# Shaping a minibinder against the KfrA N-terminal domain

A phenylalanine flanked by a cysteine and a proline sits in a loop near the end of the target, a KfrA N-terminal DNA-binding domain-containing protein from Aeromonas. A 75-residue minibinder meets this loop and the neighbouring helices, mainly through its own third and fourth helices. All structures and outcomes here are model predictions, and experiments might show different effects on binding.

Target sequence: MNNNEVFKTLLHLTGCSKNKPLLLELFALGGQPEITHSLVRGWRADPASSRGTAMPDWALRAFFAGLFEYRDRQADQGVEVFCFPRDPDARCD

Starting binder: MSEEARRVLRRLAEGDSPEEREAVRRAARRYEGTPAGRLAKLVIHARIFARNPENREAGRRLLAMVREYIRRELQ

Structure prediction before any mutation:
Amino acid sequence: MNNNEVFKTLLHLTGCSKNKPLLLELFALGGQPEITHSLVRGWRADPASSRGTAMPDWALRAFFAGLFEYRDRQADQGVEVFCFPRDPDARCD
Amino acid sequence: MSEEARRVLRRLAEGDSPEEREAVRRAARRYEGTPAGRLAKLVIHARIFARNPENREAGRRLLAMVREYIRRELQ
């Protein structure tokens, strides 16, 4: 299991895959404010494809740091977010 | 969820012995493509990621978060 697969799985389970502004905010909270939608798209794509890129450890660390910081801030306000595991088969509709 | 899958999830939430690590690997293979299999893979990755000192805290927090949600599913 590589970093790209972990990233995609967490995006699915947390629901962040449906909220791109939040996704970029998480990277900024994790110390990487320069992360763009295009760069994130590359980490979500097939690494063998022309648009895919291997996700480095520093990027996954930044995502985790932002994810946990955001969750901690919301919990301080009495709000529970990332109620994981979400239905990973959000193939409803 | 099957009783067998619930038992696997319980082991994911509880231990880190060599026996438990091997059981998690078997569960990841057996339940591939299911919610339980995805959780087993996350536990495996969190442990591997944490072996690098630069990733240790991030991996430990991921493992704790995954285990917390497993315990909720077992309620």

Each step makes one replacement in the binder and is compared with the running best, initially the starting design.

Step 1. Histidine goes in place of the binder's Tyr69, a fourth-helix residue lying against the target's Phe84 and Pro85. The modelled interaction gets much stronger, and His69 joins the running best. It keeps Phe84 and lets go of Pro85, while the binder's Glu73 now reaches target Arg86. The smaller ring may let this end of the helix settle better against the loop.

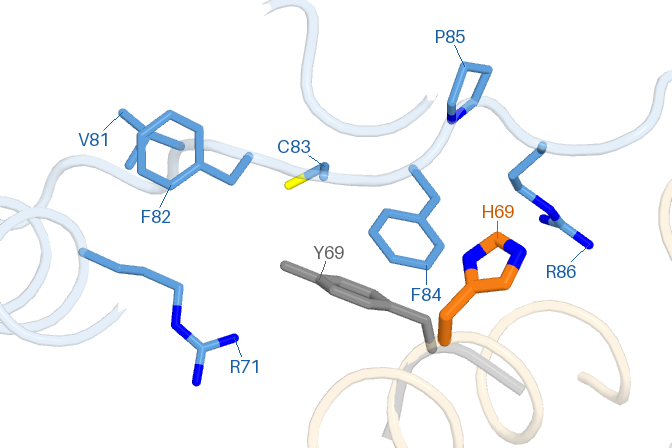
Histidine (orange) in place of Tyr69 (gray), with target residues in blue, including Phe84, Pro85 and Arg86. Throughout, dashed lines are the polar contacts of just the one model drawn; the text counts only contacts that most of the models share.

Step 2. Serine takes the place of Glu73, which rests on the target's Arg86 and hydrogen-bonds to the backbone of its Asp87. The modelled interaction weakens. Serine only grazes the loop, probably because it is too short to reach those partners.

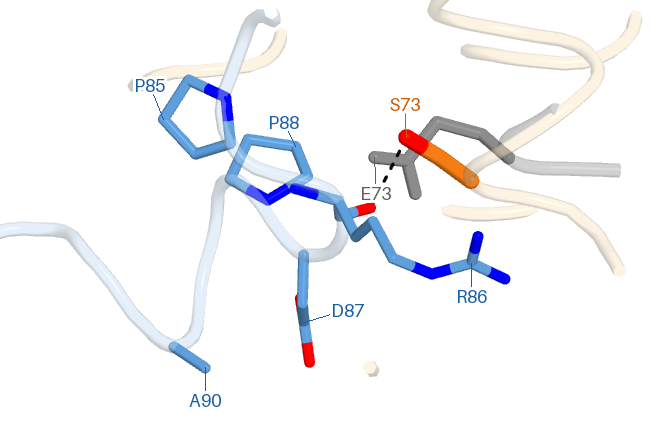
Serine in place of Glu73, with target residues Pro85 to Pro88.

Step 3. Lysine stands in place of Asn55, a fourth-helix residue that hydrogen-bonds to the target's Asp57 and Arg61. The result is a far weaker modelled interaction. The binder has no reliable placement, so new contacts cannot be read. Asparagine's compact amide can both donate and accept hydrogen bonds, and a longer side chain probably cannot reproduce that fit.

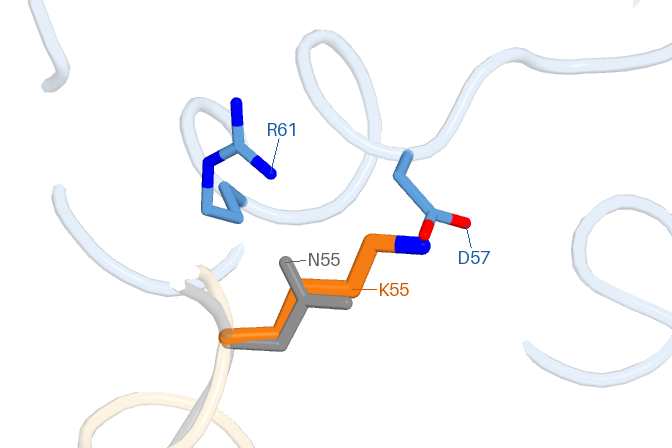
Lysine in place of Asn55, overlaid on the earlier pose beside target Asp57 and Arg61.

Step 4. Leucine goes in place of the binder's Arg61, which lies on target Phe68 and forms a salt bridge with target Asp72, despite the like charge of target Arg71 nearby. The modelled interaction becomes much weaker. Leucine still touches Phe68 but cannot pair with Asp72, suggesting that the salt bridge is worth more than relief from the repulsion.

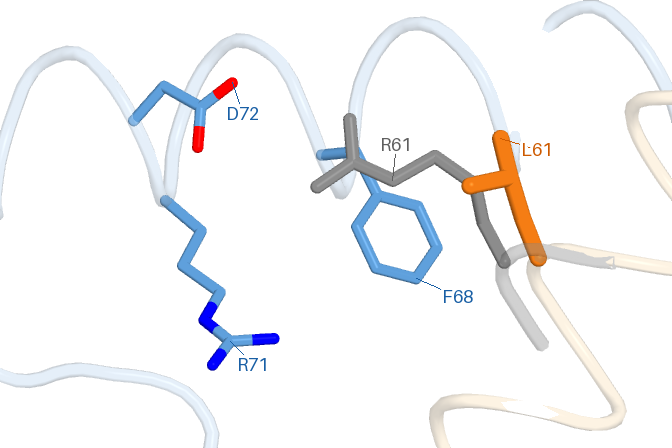
Leucine in place of binder Arg61, with target Phe68, Arg71 and Asp72.

Step 5. Next comes arginine in place of Leu62, which nestles against the target's Leu10 and Phe64. The modelled interaction weakens sharply, and the model no longer settles on a binding arrangement. Burying a long, charged side chain among these nonpolar residues is the likely cost.

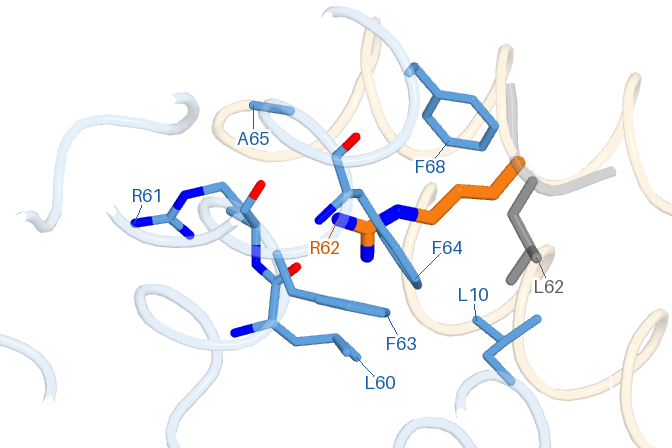
Arginine in place of Leu62, overlaid on the earlier pose near target Leu10, Phe64 and Phe68.

Step 6. On the third helix, serine goes in place of Leu42, which contacts the target's Thr9 and Leu10. The modelled interaction is far weaker, with the binder's position left uncertain. A small polar group probably leaves unfilled the space that leucine occupies against the target helix.

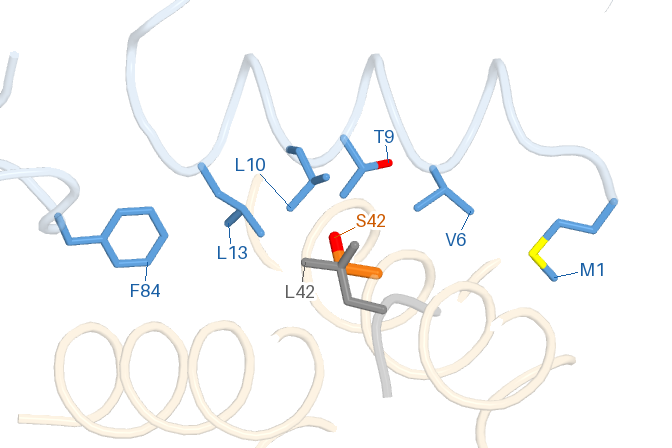
Serine in place of Leu42, with target Val6, Thr9, Leu10 and Leu13.

Step 7. Tyrosine takes the place of Asn55, the hydrogen-bonding partner of target Asp57 and Arg61. A much weaker modelled interaction follows, without a trustworthy pose. Tyrosine can form hydrogen bonds, but its hydroxyl sits at the far end of a bulky ring. Together with the lysine result, this suggests that the site needs a short polar group.

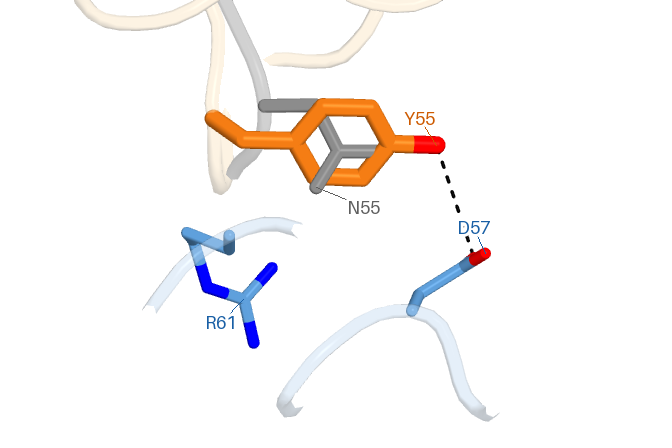
Tyrosine in place of Asn55, with target Asp57 and Arg61.

Step 8. Aspartate goes in place of Pro35, which sits at the start of the third helix and touches the target's Asp87. The modelled interaction gets considerably weaker. Asp35 contacts target Pro85 instead, and the binder's Glu73 loses its hydrogen bond to the Asp87 backbone. A negative charge close to Asp87 may push the loop out of position.

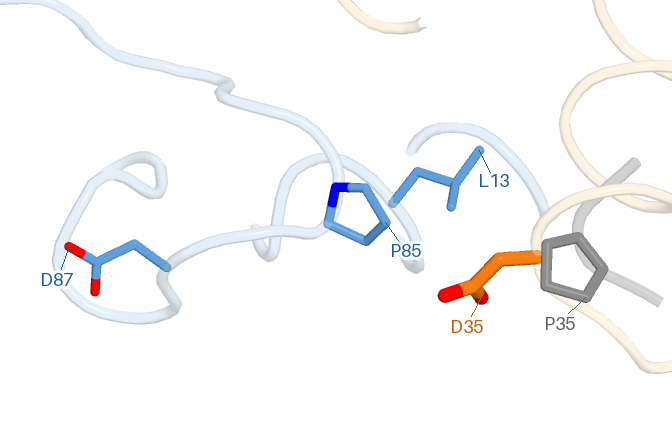
Aspartate in place of Pro35, with target Leu13, Pro85 and Asp87.

Step 9. Asparagine stands in place of Met65, a fourth-helix residue touching the target's Phe68 and Phe84. The modelled interaction weakens by a wide margin. Asn65 keeps Phe68 and gains a hydrogen bond to target Arg71, but loses Phe84. The new bond apparently cannot make up for a flexible, nonpolar chain fitted between the rings.

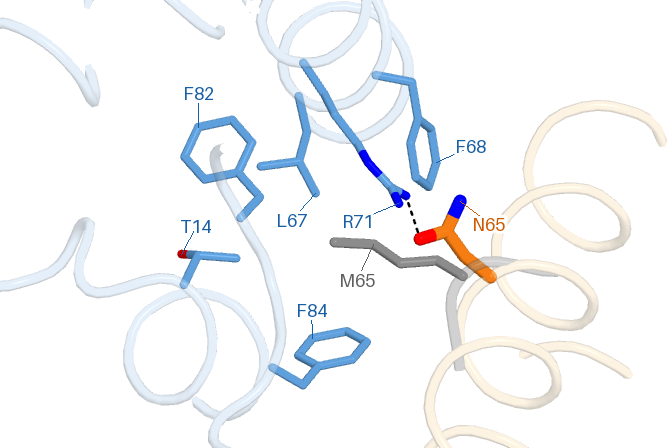
Asparagine in place of Met65, with target Phe68, Arg71 and Phe84.

Step 10. Methionine goes in place of Glu54, the salt-bridge partner of the target's Arg61. This makes the modelled interaction weaker. Methionine lies along the arginine but offers no opposite charge, which probably accounts for the loss.

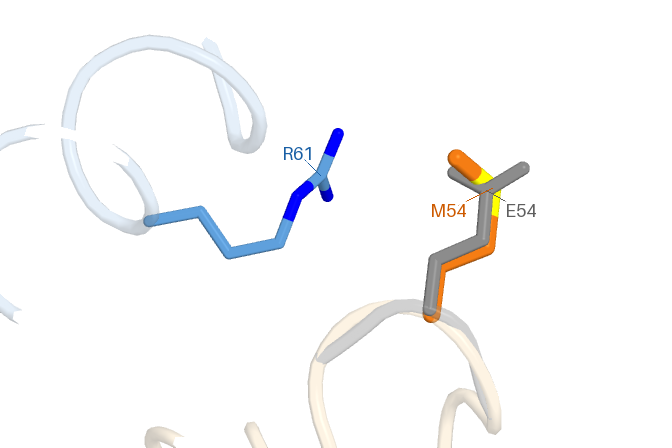
Methionine in place of Glu54, with target Arg61.

Step 11. Tyrosine takes the place of Arg72, which forms a salt bridge with target Glu80 and uses its backbone to hydrogen-bond to target Arg86. The modelled interaction comes out much weaker. The ring leans on target Pro85, and both polar links disappear. Charge pairing seems to hold this loop better than added ring contact does.

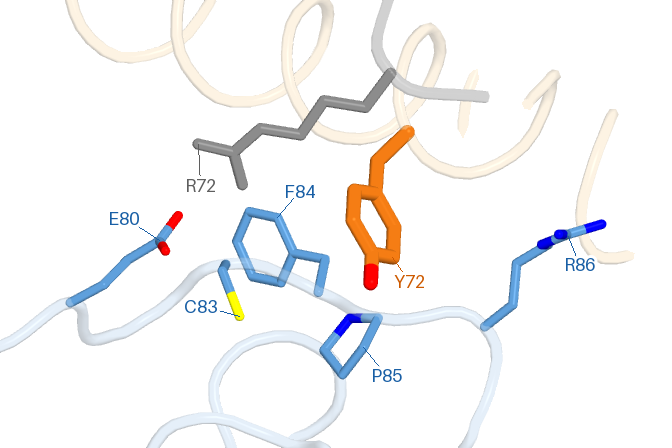
Tyrosine in place of Arg72, with target Glu80, Pro85 and Arg86.

Step 12. Tryptophan goes in place of Met65, between the target's Phe68 and Phe84. The modelled interaction gets weaker. Trp65 retains those rings and also reaches target Thr14 and Phe82, while the binder's Asn55 slips off the side of target Arg61. Nonpolar character seems to help, since asparagine costs more, but a large rigid ring may disturb the fit elsewhere.

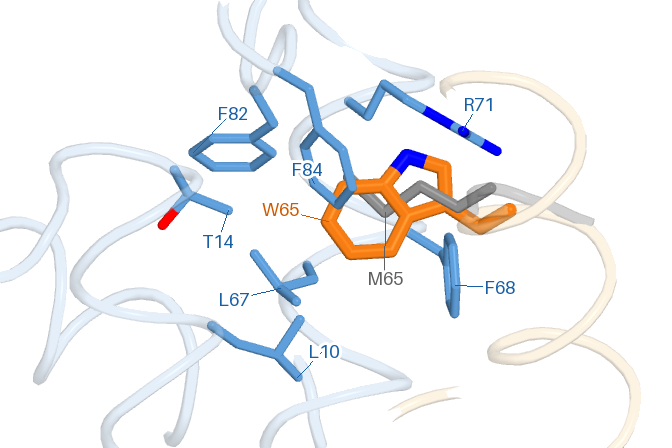
Tryptophan in place of Met65, with target Thr14, Phe68, Phe82 and Phe84.

Step 13. Tryptophan stands in place of Leu42, next to the target's Thr9 and Leu10. The modelled interaction weakens greatly, and no dependable arrangement emerges. Tryptophan is probably too large where serine is too small and polar, pointing to a space suited to a medium nonpolar side chain.

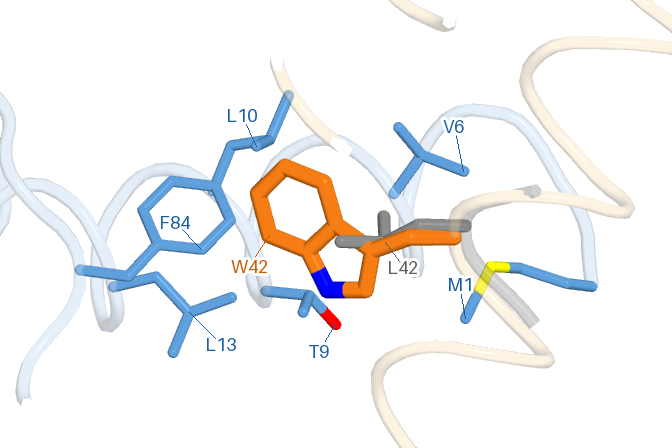
Tryptophan in place of Leu42, overlaid on the earlier pose near target Val6, Thr9, Leu10 and Leu13.

Step 14. Leucine goes in place of the binder's Met1, which touches target Ala90 and shares a backbone hydrogen bond with target Asp89. A weaker modelled interaction results. Leu1 makes no lasting contact, and the binder's Glu73 loses its bond to the target's Asp87 backbone. The contacts do not explain why so mild a replacement releases the loop.

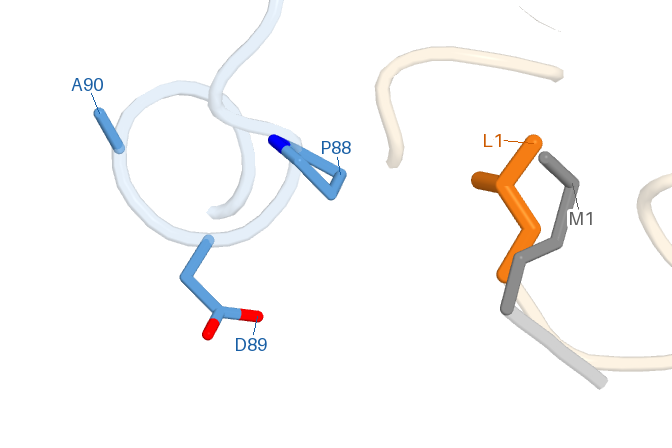
Leucine in place of binder Met1, with target Pro88, Asp89 and Ala90.

Step 15. Phenylalanine takes the place of His45, a third-helix residue that touches the target's Asn3 and Val6 and hydrogen-bonds to Asn3 and the target's Met1 backbone. The modelled interaction gets stronger, so Phe45 is carried forward. It gives up the hydrogen bonds and sits against target Val6 and Leu60, while the binder's Arg38 gains contact with target Leu13. Covering nonpolar surface seems more valuable here than bonding to the potentially mobile start of the target chain.

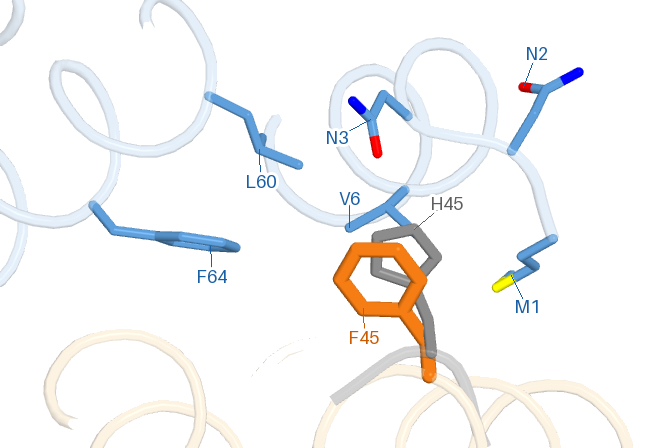
Phenylalanine in place of His45, with target Met1, Asn3, Val6 and Leu60.

Step 16. Tyrosine goes in place of Ala5, a first-helix residue with no persistent target contact. The modelled interaction strengthens, and Tyr5 enters the running best. It hydrogen-bonds to the target's Asp87. Its length probably spans a gap that alanine cannot, giving the binder another hold on the loop.

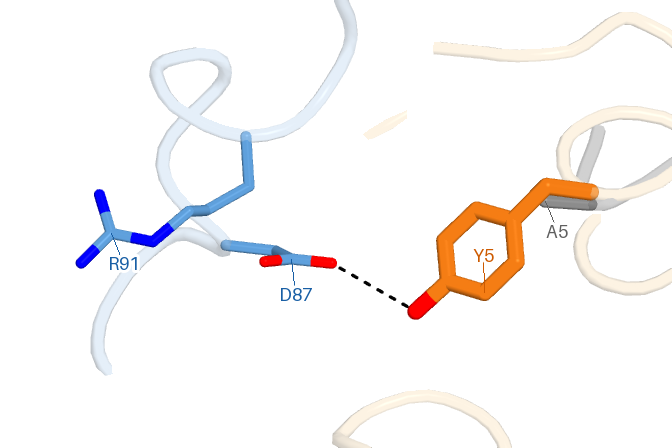
Tyrosine in place of Ala5, with target Asp87 and Arg91.

Step 17. Isoleucine stands in place of Leu42, which now touches the target's Met1 and Thr9. The modelled interaction is essentially unchanged, and leucine stays. Ile42 keeps Met1 but loses Thr9. Unlike serine and tryptophan, it matches leucine in both size and nonpolar character, which likely explains the tolerance.

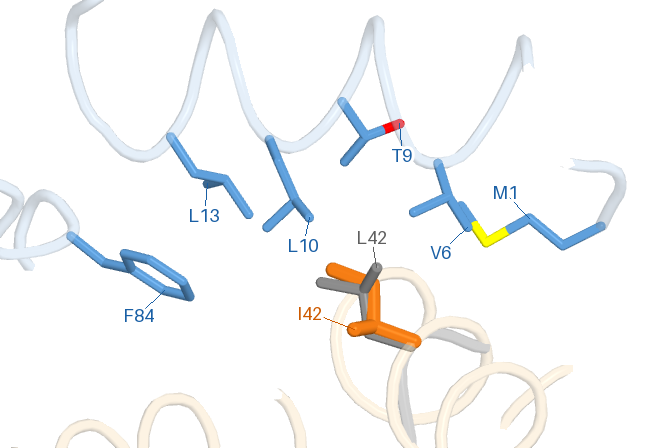
Isoleucine in place of Leu42, with target Met1, Val6, Thr9 and Leu10.

Step 18. Histidine goes in place of Arg38, which stretches from the third helix across the target's Thr9 and Leu13. The modelled interaction turns weaker. His38 reaches Thr9 but not Leu13. As arginine has no salt bridge to the target here, its length probably matters more than its charge.

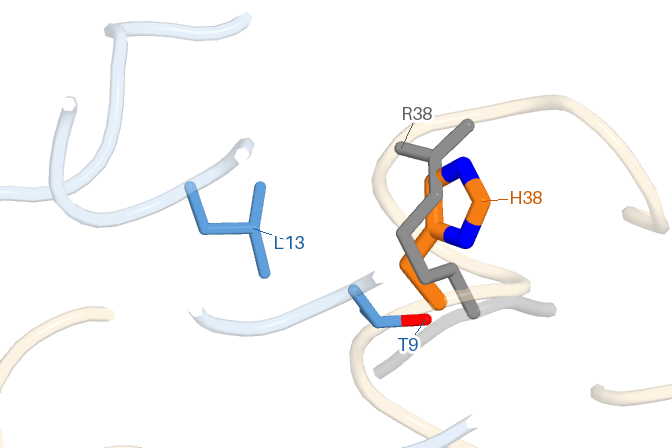
Histidine in place of Arg38, with target Thr9 and Leu13.

Step 19. Tyrosine takes the place of Leu39, a third-helix neighbour of the target's Phe84. The modelled interaction stays about level, so leucine is retained. Tyr39 still touches Phe84. The binder's His69 gains contact with target Cys83 and a hydrogen bond to the Phe84 backbone, but its Glu73 loses a salt bridge with target Arg86. These shifts may cancel out.

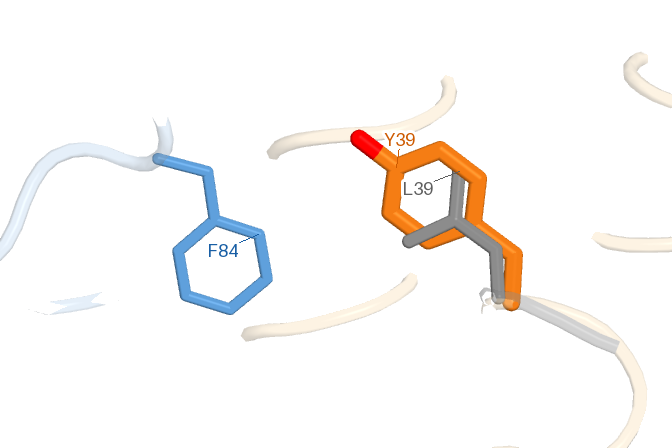
Tyrosine in place of Leu39, with target Phe84.

The best design overall comes from step 16 and carries histidine in place of Tyr69, phenylalanine in place of His45 and tyrosine in place of Ala5. Its modelled interaction is far stronger than that of the starting design, and its interface is predicted with confidence.

Final binder: MSEEYRRVLRRLAEGDSPEEREAVRRAARRYEGTPAGRLAKLVIFARIFARNPENREAGRRLLAMVREHIRRELQ

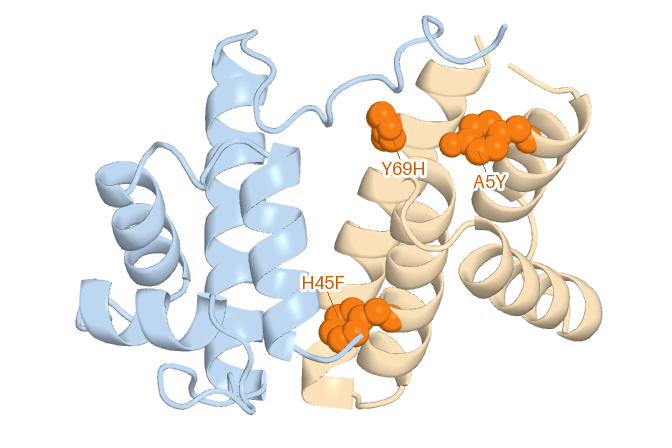
The final complex, with the target in pale blue, the binder in pale orange and side chains that differ from the start as orange spheres.

The predictions favor a closely fitted nonpolar centre. In the binder, that means leucine or isoleucine at 42, phenylalanine at 45 against target Val6 and Leu60, leucine at 62 against target Leu10 and Phe64, and methionine at 65 between target Phe68 and Phe84. The binder's Phe49 and Ala58 also cover Phe64, though neither is tested. Position 38 appears to need length, while 39 accepts leucine or tyrosine.

Around that centre, they favor specific polar partners. The binder's Glu54 and Asn55 meet target Arg61, with Asn55 also bonding to target Asp57, and the binder's Arg61 and Arg72 pair with target Asp72 and Glu80, respectively. Along the target's loop, the preferred binder residues are histidine at 69 beside Phe84, glutamate at 73 beside Arg86, and tyrosine at 5 and proline at 35 beside Asp87, with methionine kept at position 1.

The modelled results argue against charged or small polar groups in the nonpolar centre, tryptophan at 42 or 65, long or bulky side chains at 55, an acid at 35, and trading a salt bridge for surface contact alone.